Interviewer: The target is a carrier domain-containing protein from Stappiaceae, possibly just one domain of it: MNIELQERAVELSWLINWFREQNPTLASLADDDMESADFFAAEYIDSFGVIMLIEAAEQEFGIKFDEDDFQNRTFSKVSGLADIIRDKRTP

The starting binder is a 113-residue nanobody: DVQLQASGGGSVQAGGSLRLSCVASQNIRRFIILGWYRQVPGSQRERVALIFGWNVIYAGSVEGRFTISRDNAKNSIYLQMNNLKPEDSAVYYCRAEGRSSYWGQGTQVTVSS

Here is the predicted structure of the unmutated complex.
Amino acid sequence: MNIELQERAVELSWLINWFREQNPTLASLADDDMESADFFAAEYIDSFGVIMLIEAAEQEFGIKFDEDDFQNRTFSKVSGLADIIRDKRTP
Amino acid sequence: DVQLQASGGGSVQAGGSLRLSCVASQNIRRFIILGWYRQVPGSQRERVALIFGWNVIYAGSVEGRFTISRDNAKNSIYLQMNNLKPEDSAVYYCRAEGRSSYWGQGTQVTVSS
Repeated sequence: MNIELQERAVELSWLINWFREQNPTLASLADDDMESADFFAAEYIDSFGVIMLIEAAEQEFGIKFDEDDFQNRTFSKVSGLADIIRDKRTP
Repeated sequence: DVQLQASGGGSVQAGGSLRLSCVASQNIRRFIILGWYRQVPGSQRERVALIFGWNVIYAGSVEGRFTISRDNAKNSIYLQMNNLKPEDSAVYYCRAEGRSSYWGQGTQVTVSS
């Protein structure tokens, strides 16, 4: 029984799945390609989708993003957002 | 409640430049997406330029000619419009999007041939 998870594997997997649910054209992309992408510049979602993403992640992981998170250079990268979510979950 | 005051519109000949300003009544860092939209009578508002963190997106028709920017200290968002064309004529609106979202009052841009 594997009881150990990579610290951001849960967050990253959730994000990849969430993006695929919002944009079916992403079904053919490899997970590695998605995790390295800038989801805003690559237009995985539109501006309304970004607002929905923030709310969905806060609800799913029990966190609150703040203005410093929005100004983080990696916030719009799938992998960077996963790291930010993990950091906000860690005491 | 947040108020957004847009200004800087006017009339200009094709090839000219204008700079739009939008001043927020509160700290613009609280918003997730800042941007400019425009509307020609009888049409829906269309996206012109958006800022999300360190990324900017432009409508294809304005890329290379328009530059969006922000000044957090002045709670302001700007749109520098260069090489203006008659088809850029519209009412321009700033928008701040976040947990709550707000529109500014429009500012008219008119570009004559």

With residues numbered sequentially along each chain, how does it sit?

Designer: In CDR1, N27 and R29 meet the target's acidic E67, with R29 also reaching D68, while I32 and I33 lie against the helix running from target S47 to I54. In CDR2, F52, N55 and I57 gather around target F40, and W54 reaches Q71 and R73. R99 in CDR3 pairs with target E58. All structures and outcomes here are computed predictions, with no experimental confirmation.

Interviewer: What does W54→E do in the binder?

Designer: W54 rests against target R73 and hydrogen bonds to the backbone of Q71. The variant is level with the starting design by the score, so it is not adopted. Glutamate still touches R73 but forms no salt bridge, and the Q71 bond goes, as do two CDR1 contacts with E67. The indole appears dispensable.

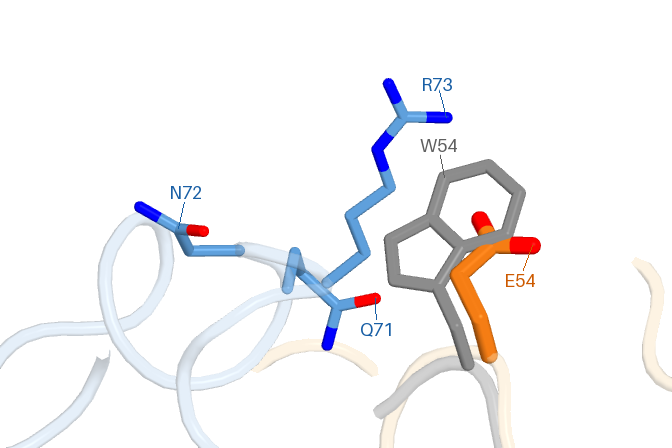
W54→E near target Q71, N72 and R73, with the old side chain gray, the new one orange and target residues blue. In every panel, a dashed line is a polar contact in that particular model; the text follows the consensus of the predictions, so the two can differ.

Interviewer: And V56→T?

Designer: V56, in CDR2, has no consistent contact with the target. The change is computed to be favorable, and this variant becomes the template. Threonine only grazes target F40, and binder N27 loses its bond to E67, so the contacts do not explain the gain.

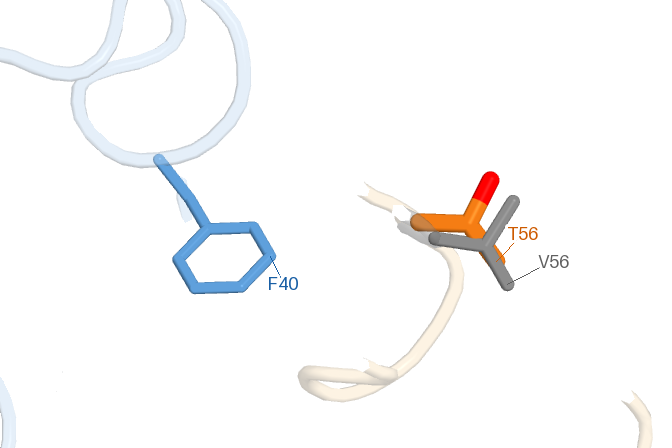
V56→T beside target F40.

Interviewer: What about F52→M?

Designer: Binder F52 sits in a largely hydrophobic patch made of target F39, F40, V50, F75 and S76. With methionine, the modelled interaction gets stronger, and the template takes the change. All five contacts persist, binder N27 regains E67, R29 reaches Q71 and I57 reaches A41. A flexible chain may fit among the aromatic rings more easily than another rigid ring, letting neighboring residues settle.

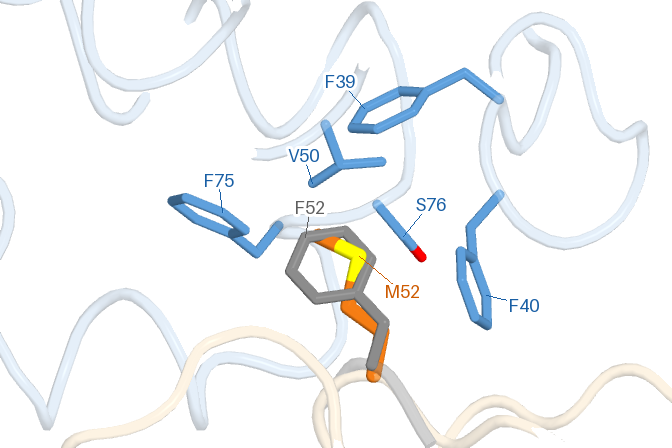
F52→M among target F39, F40, V50, F75 and S76.

Interviewer: How does R30→Y fare in CDR1?

Designer: R30 lies against target E67. The calculation shows no preference, so arginine stays. Tyrosine also rests on E67, although binder N27 and R29 lose their polar links to that residue. Positive charge at position 30 seems unnecessary.

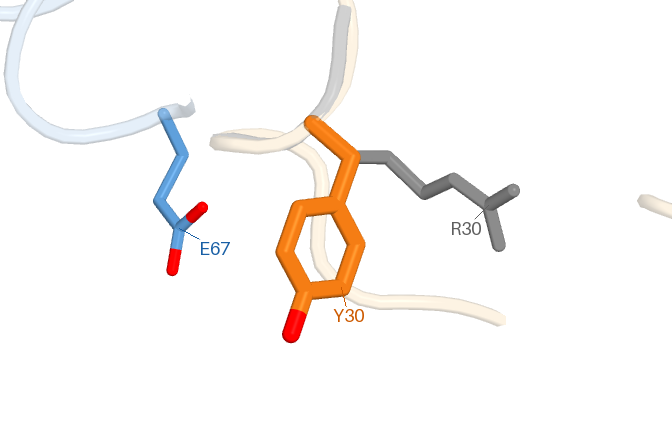
R30→Y next to target E67.

Interviewer: What happens with I51→N/G98→K?

Designer: Binder I51 brushes target F40, and G98 in CDR3 brushes the target's own I51. The pair is strongly disfavored by the calculation and is dropped. No reliable bound arrangement emerges, so there are no new contacts to read. Lysine might crowd the target helix, or asparagine might unsettle CDR2, but the two effects cannot be separated.

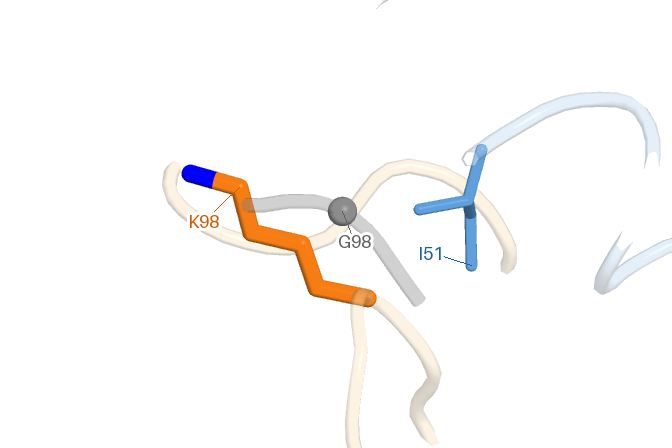
The G98→K change of the pair, near target I51.

Interviewer: And L50→F/I51→H?

Designer: Both binder residues lightly touch target F40, and L50 also skims S47. This variant underperforms in silico by a wide margin, leaving the template as it is. Neither new ring holds a contact with the target. Binder I32 shifts from target I51 toward V50 and F75, and framework R47 loses its salt bridge to target E43. That suggests altered seating, for which either change could be responsible.

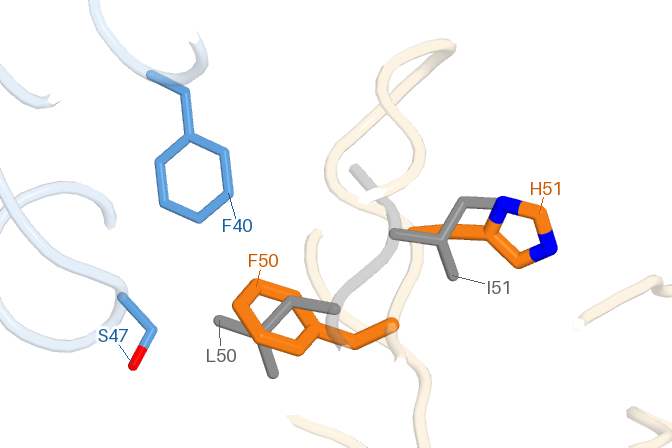
L50→F/I51→H near target F40 and S47.

Interviewer: In CDR3, what comes of E97→F/R99→N?

Designer: E97 hydrogen bonds to target S47. R99 forms a salt bridge with E58 and bonds to the backbone of F65, though it is close to the like-charged K64. The variant is inferior by the score and is set aside. F97 lies against target S47, F48 and I51, but N99 loses touch with the target, and binder I32 leaves I51 and I54. The new hydrophobic contact apparently fails to repay those losses.

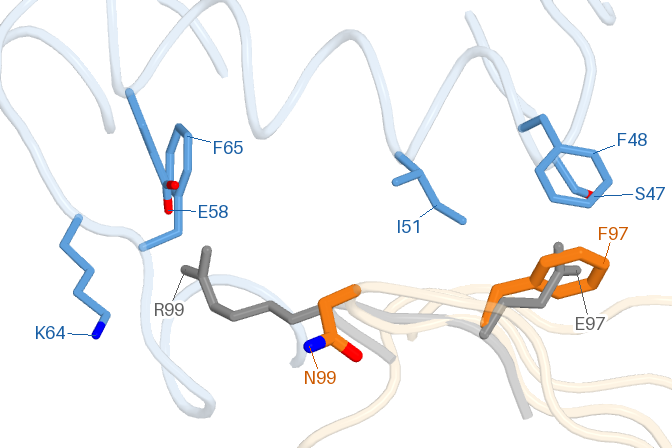
E97→F/R99→N with target S47, F48, I51, E58, K64 and F65.

Interviewer: How about M52→L/I57→V?

Designer: Binder M52 fills the patch around target F40, while I57 touches F40, A41 and E43. The modelled interaction is essentially unchanged, and so is the template. Leucine keeps only F40, and valine keeps F40 and E43. Fewer contacts bring no evident penalty, perhaps because both residues still cover F40.

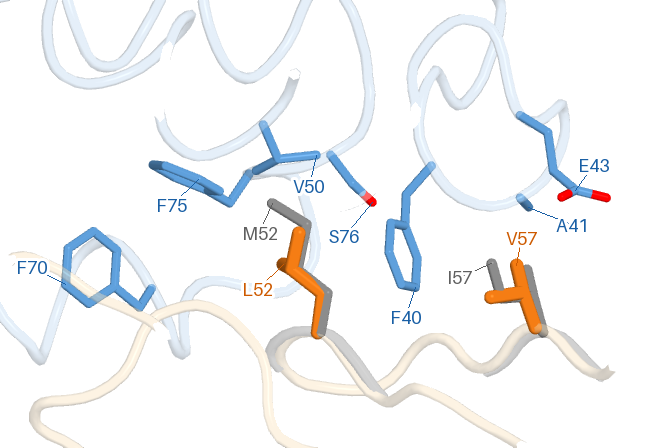
M52→L/I57→V with target F40, A41, E43, V50, F70, F75 and S76.

Interviewer: What does binder I51→M do alone?

Designer: The isoleucine has only that faint contact with target F40. The change is computed to be neutral and is not kept. Methionine is just as peripheral, while binder W54 gains a bond to Q71 and R30 leaves E67. Since both pairs with a polar residue here fared badly, the position may need hydrophobic character, though their partner changes leave that uncertain.

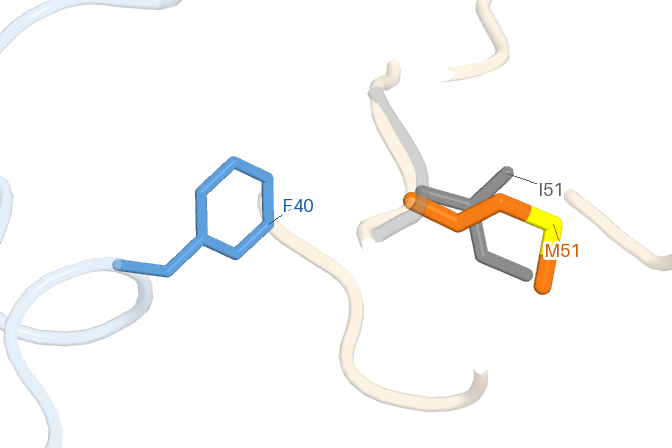
Binder I51→M near target F40.

Interviewer: And G98→L?

Designer: Binder G98 sits at the edge of target I51, with no side chain to accommodate. The modelled interaction gets much weaker, so glycine stays. Leucine reaches target F70, but three binder contacts disappear: E97 with S47, R47 with E43 and I57 with A41. A sizable side chain probably shifts the binder or restricts a turn that needs glycine, which would also fit the earlier variant with lysine here.

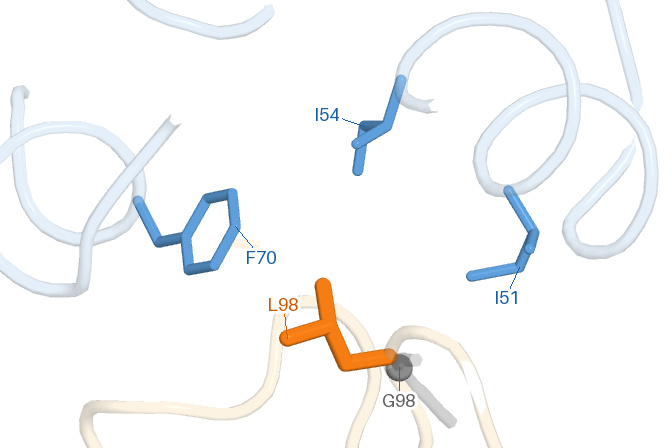
G98→L with target I51, I54 and F70.

Interviewer: What about F31→R?

Designer: F31, in CDR1, only grazes target F70. The change is computed to be unfavorable and is discarded. Arginine grazes F70 too; binder R30 gains a salt bridge to E67, while N27 loses its bond there. Those contacts say little about the decline, but the phenylalanine may support the loop's shape.

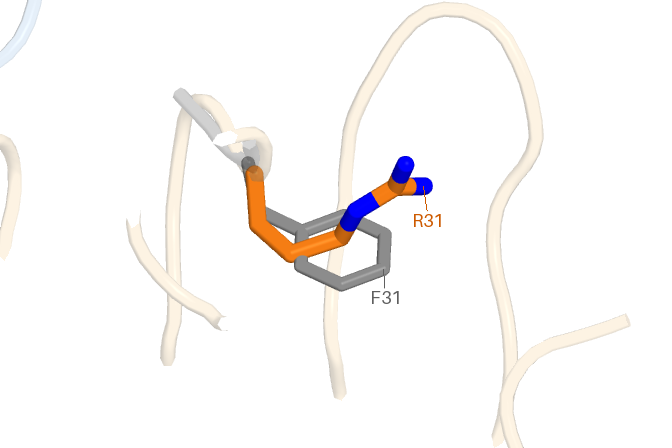
F31→R, with no target residue close enough to be drawn.

Interviewer: How does T56→Y do?

Designer: Binder T56 is in marginal contact with target F40. This variant is far inferior by the score, and threonine remains. Tyrosine finds no lasting contact. Binder L50 moves onto F40, but I57 loses A41 and framework N72 loses its hydrogen bond to target Q71. The effect looks indirect, and its size is unexplained.

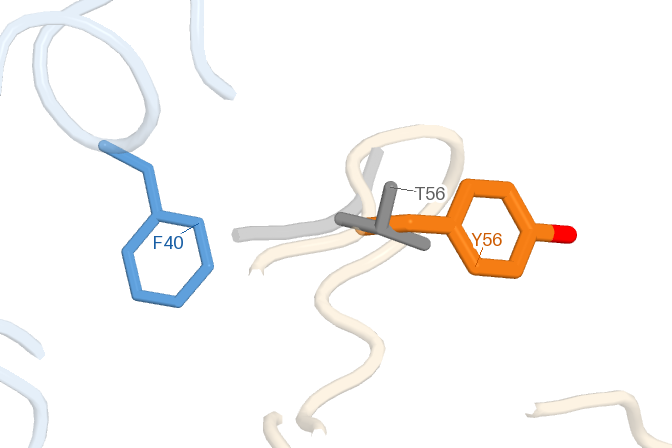
T56→Y near target F40.

Interviewer: What happens with M52→Q?

Designer: Binder M52 touches target F39, F40, V50, F75 and S76. The variant performs on a par with the template in silico, so methionine is retained. Glutamine keeps F40 and F75 and adds a hydrogen bond to the backbone of F70. It has similar length and flexibility, and that bond may offset the lost hydrophobic contact.

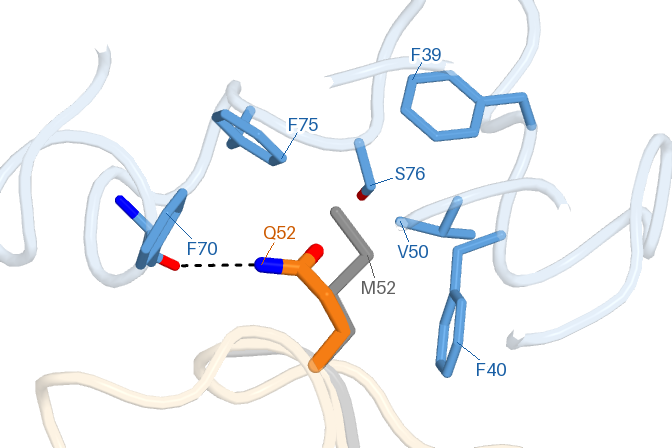
M52→Q with target F39, F40, V50, F70, F75 and S76.

Interviewer: And R30→L?

Designer: In the template, binder R30 still leans on target E67. The two designs tie by the score, and leucine is not taken up. It rests on E67 much as arginine and tyrosine do, suggesting that this position cares little about charge or aromaticity.

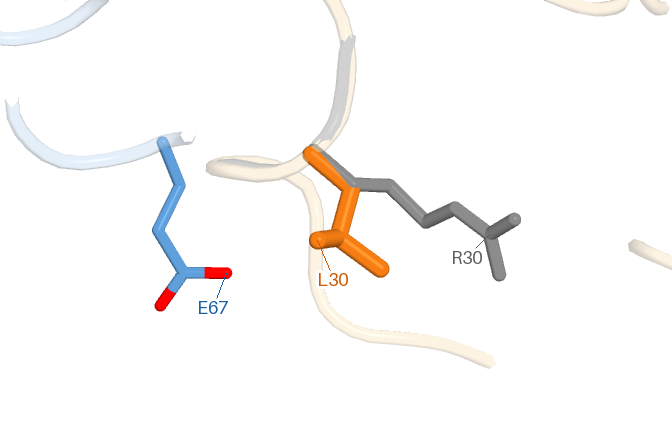
R30→L beside target E67.

Interviewer: What comes of R30→V/N55→S?

Designer: Besides R30's contact with E67, this involves binder N55, which lies against target F40 and hydrogen bonds to D38 and S76. The pair outperforms the template in silico, and both changes are carried forward. V30 only skims E67 and F70. S55 keeps D38 and F40 but gives up S76, while binder L50 settles onto F40. Smaller side chains may allow closer seating, though neither change can be credited alone.

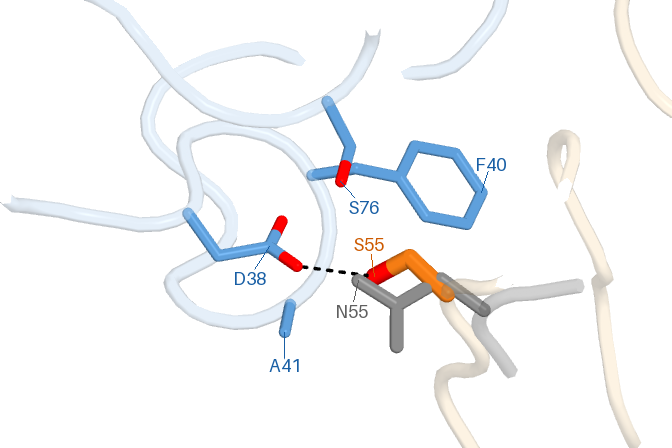
The N55→S change of the pair, with target D38, F40, A41 and S76.

Interviewer: And T56→W/R99→Y?

Designer: Binder T56 now brushes target F40 and A41, and R99 still holds E58 and the F65 backbone, near K64. The calculation neither favors nor disfavors the pair, so the template stands. W56 stays peripheral, while Y99 lies against target I54 and E58 and hydrogen bonds to E58. Tyrosine may replace the salt bridge while removing repulsion from K64, although the changes could be masking each other. Tolerance of tryptophan here also means bulk alone cannot explain T56→Y.

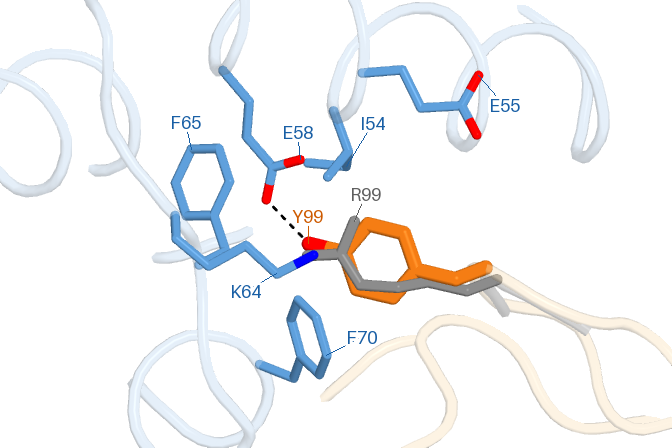
The R99→Y change of the pair, with target I54, E55, E58, K64, F65 and F70.

Interviewer: Which design is best overall?

Designer: The one carrying R30→V/F52→M/N55→S/V56→T. It is far superior to the start by the score, and its interface is predicted with confidence. Its sequence is: DVQLQASGGGSVQAGGSLRLSCVASQNIRVFIILGWYRQVPGSQRERVALIMGWSTIYAGSVEGRFTISRDNAKNSIYLQMNNLKPEDSAVYYCRAEGRSSYWGQGTQVTVSS

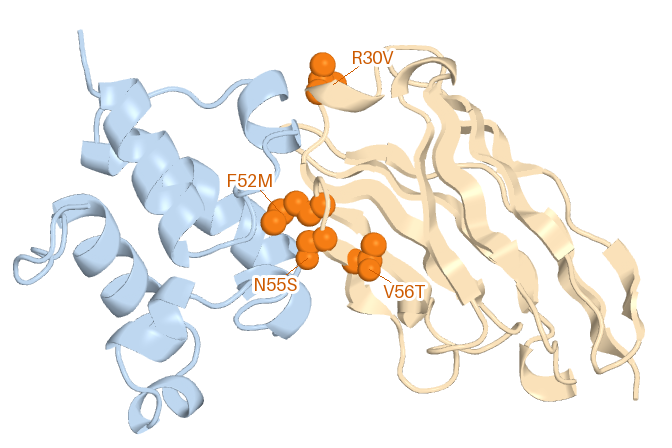
The final complex, with the target pale blue, the binder pale orange and side chains that differ from the start as orange spheres.

Interviewer: So what does this target want from a binder?

Designer: The predictions favor hydrophobic cover for target F40 and its surroundings, supplied by binder I33, L50, M52 and I57, with I32 against target I51, I54 and F70. Position 52 does better with methionine than phenylalanine, and glutamine also serves. Threonine is favored over valine at 56, as is the combination of valine at 30 and serine at 55.

Polar contacts surround that center: binder N27 with target E67, R29 with E67 and D68, R47 with E43, S55 with D38, N72 with Q71 and E97 with S47. Position 99 seems to need a side chain that can reach and bond to target E58, whereas 30 and 54 are more forgiving.

The calculations argue against replacing binder G98 with something large, and against arginine at 31 or tyrosine at 56. More tentatively, since the evidence comes from paired changes, they discourage polar residues at binder position 51 and giving up the polar contacts of 97 and 99 together.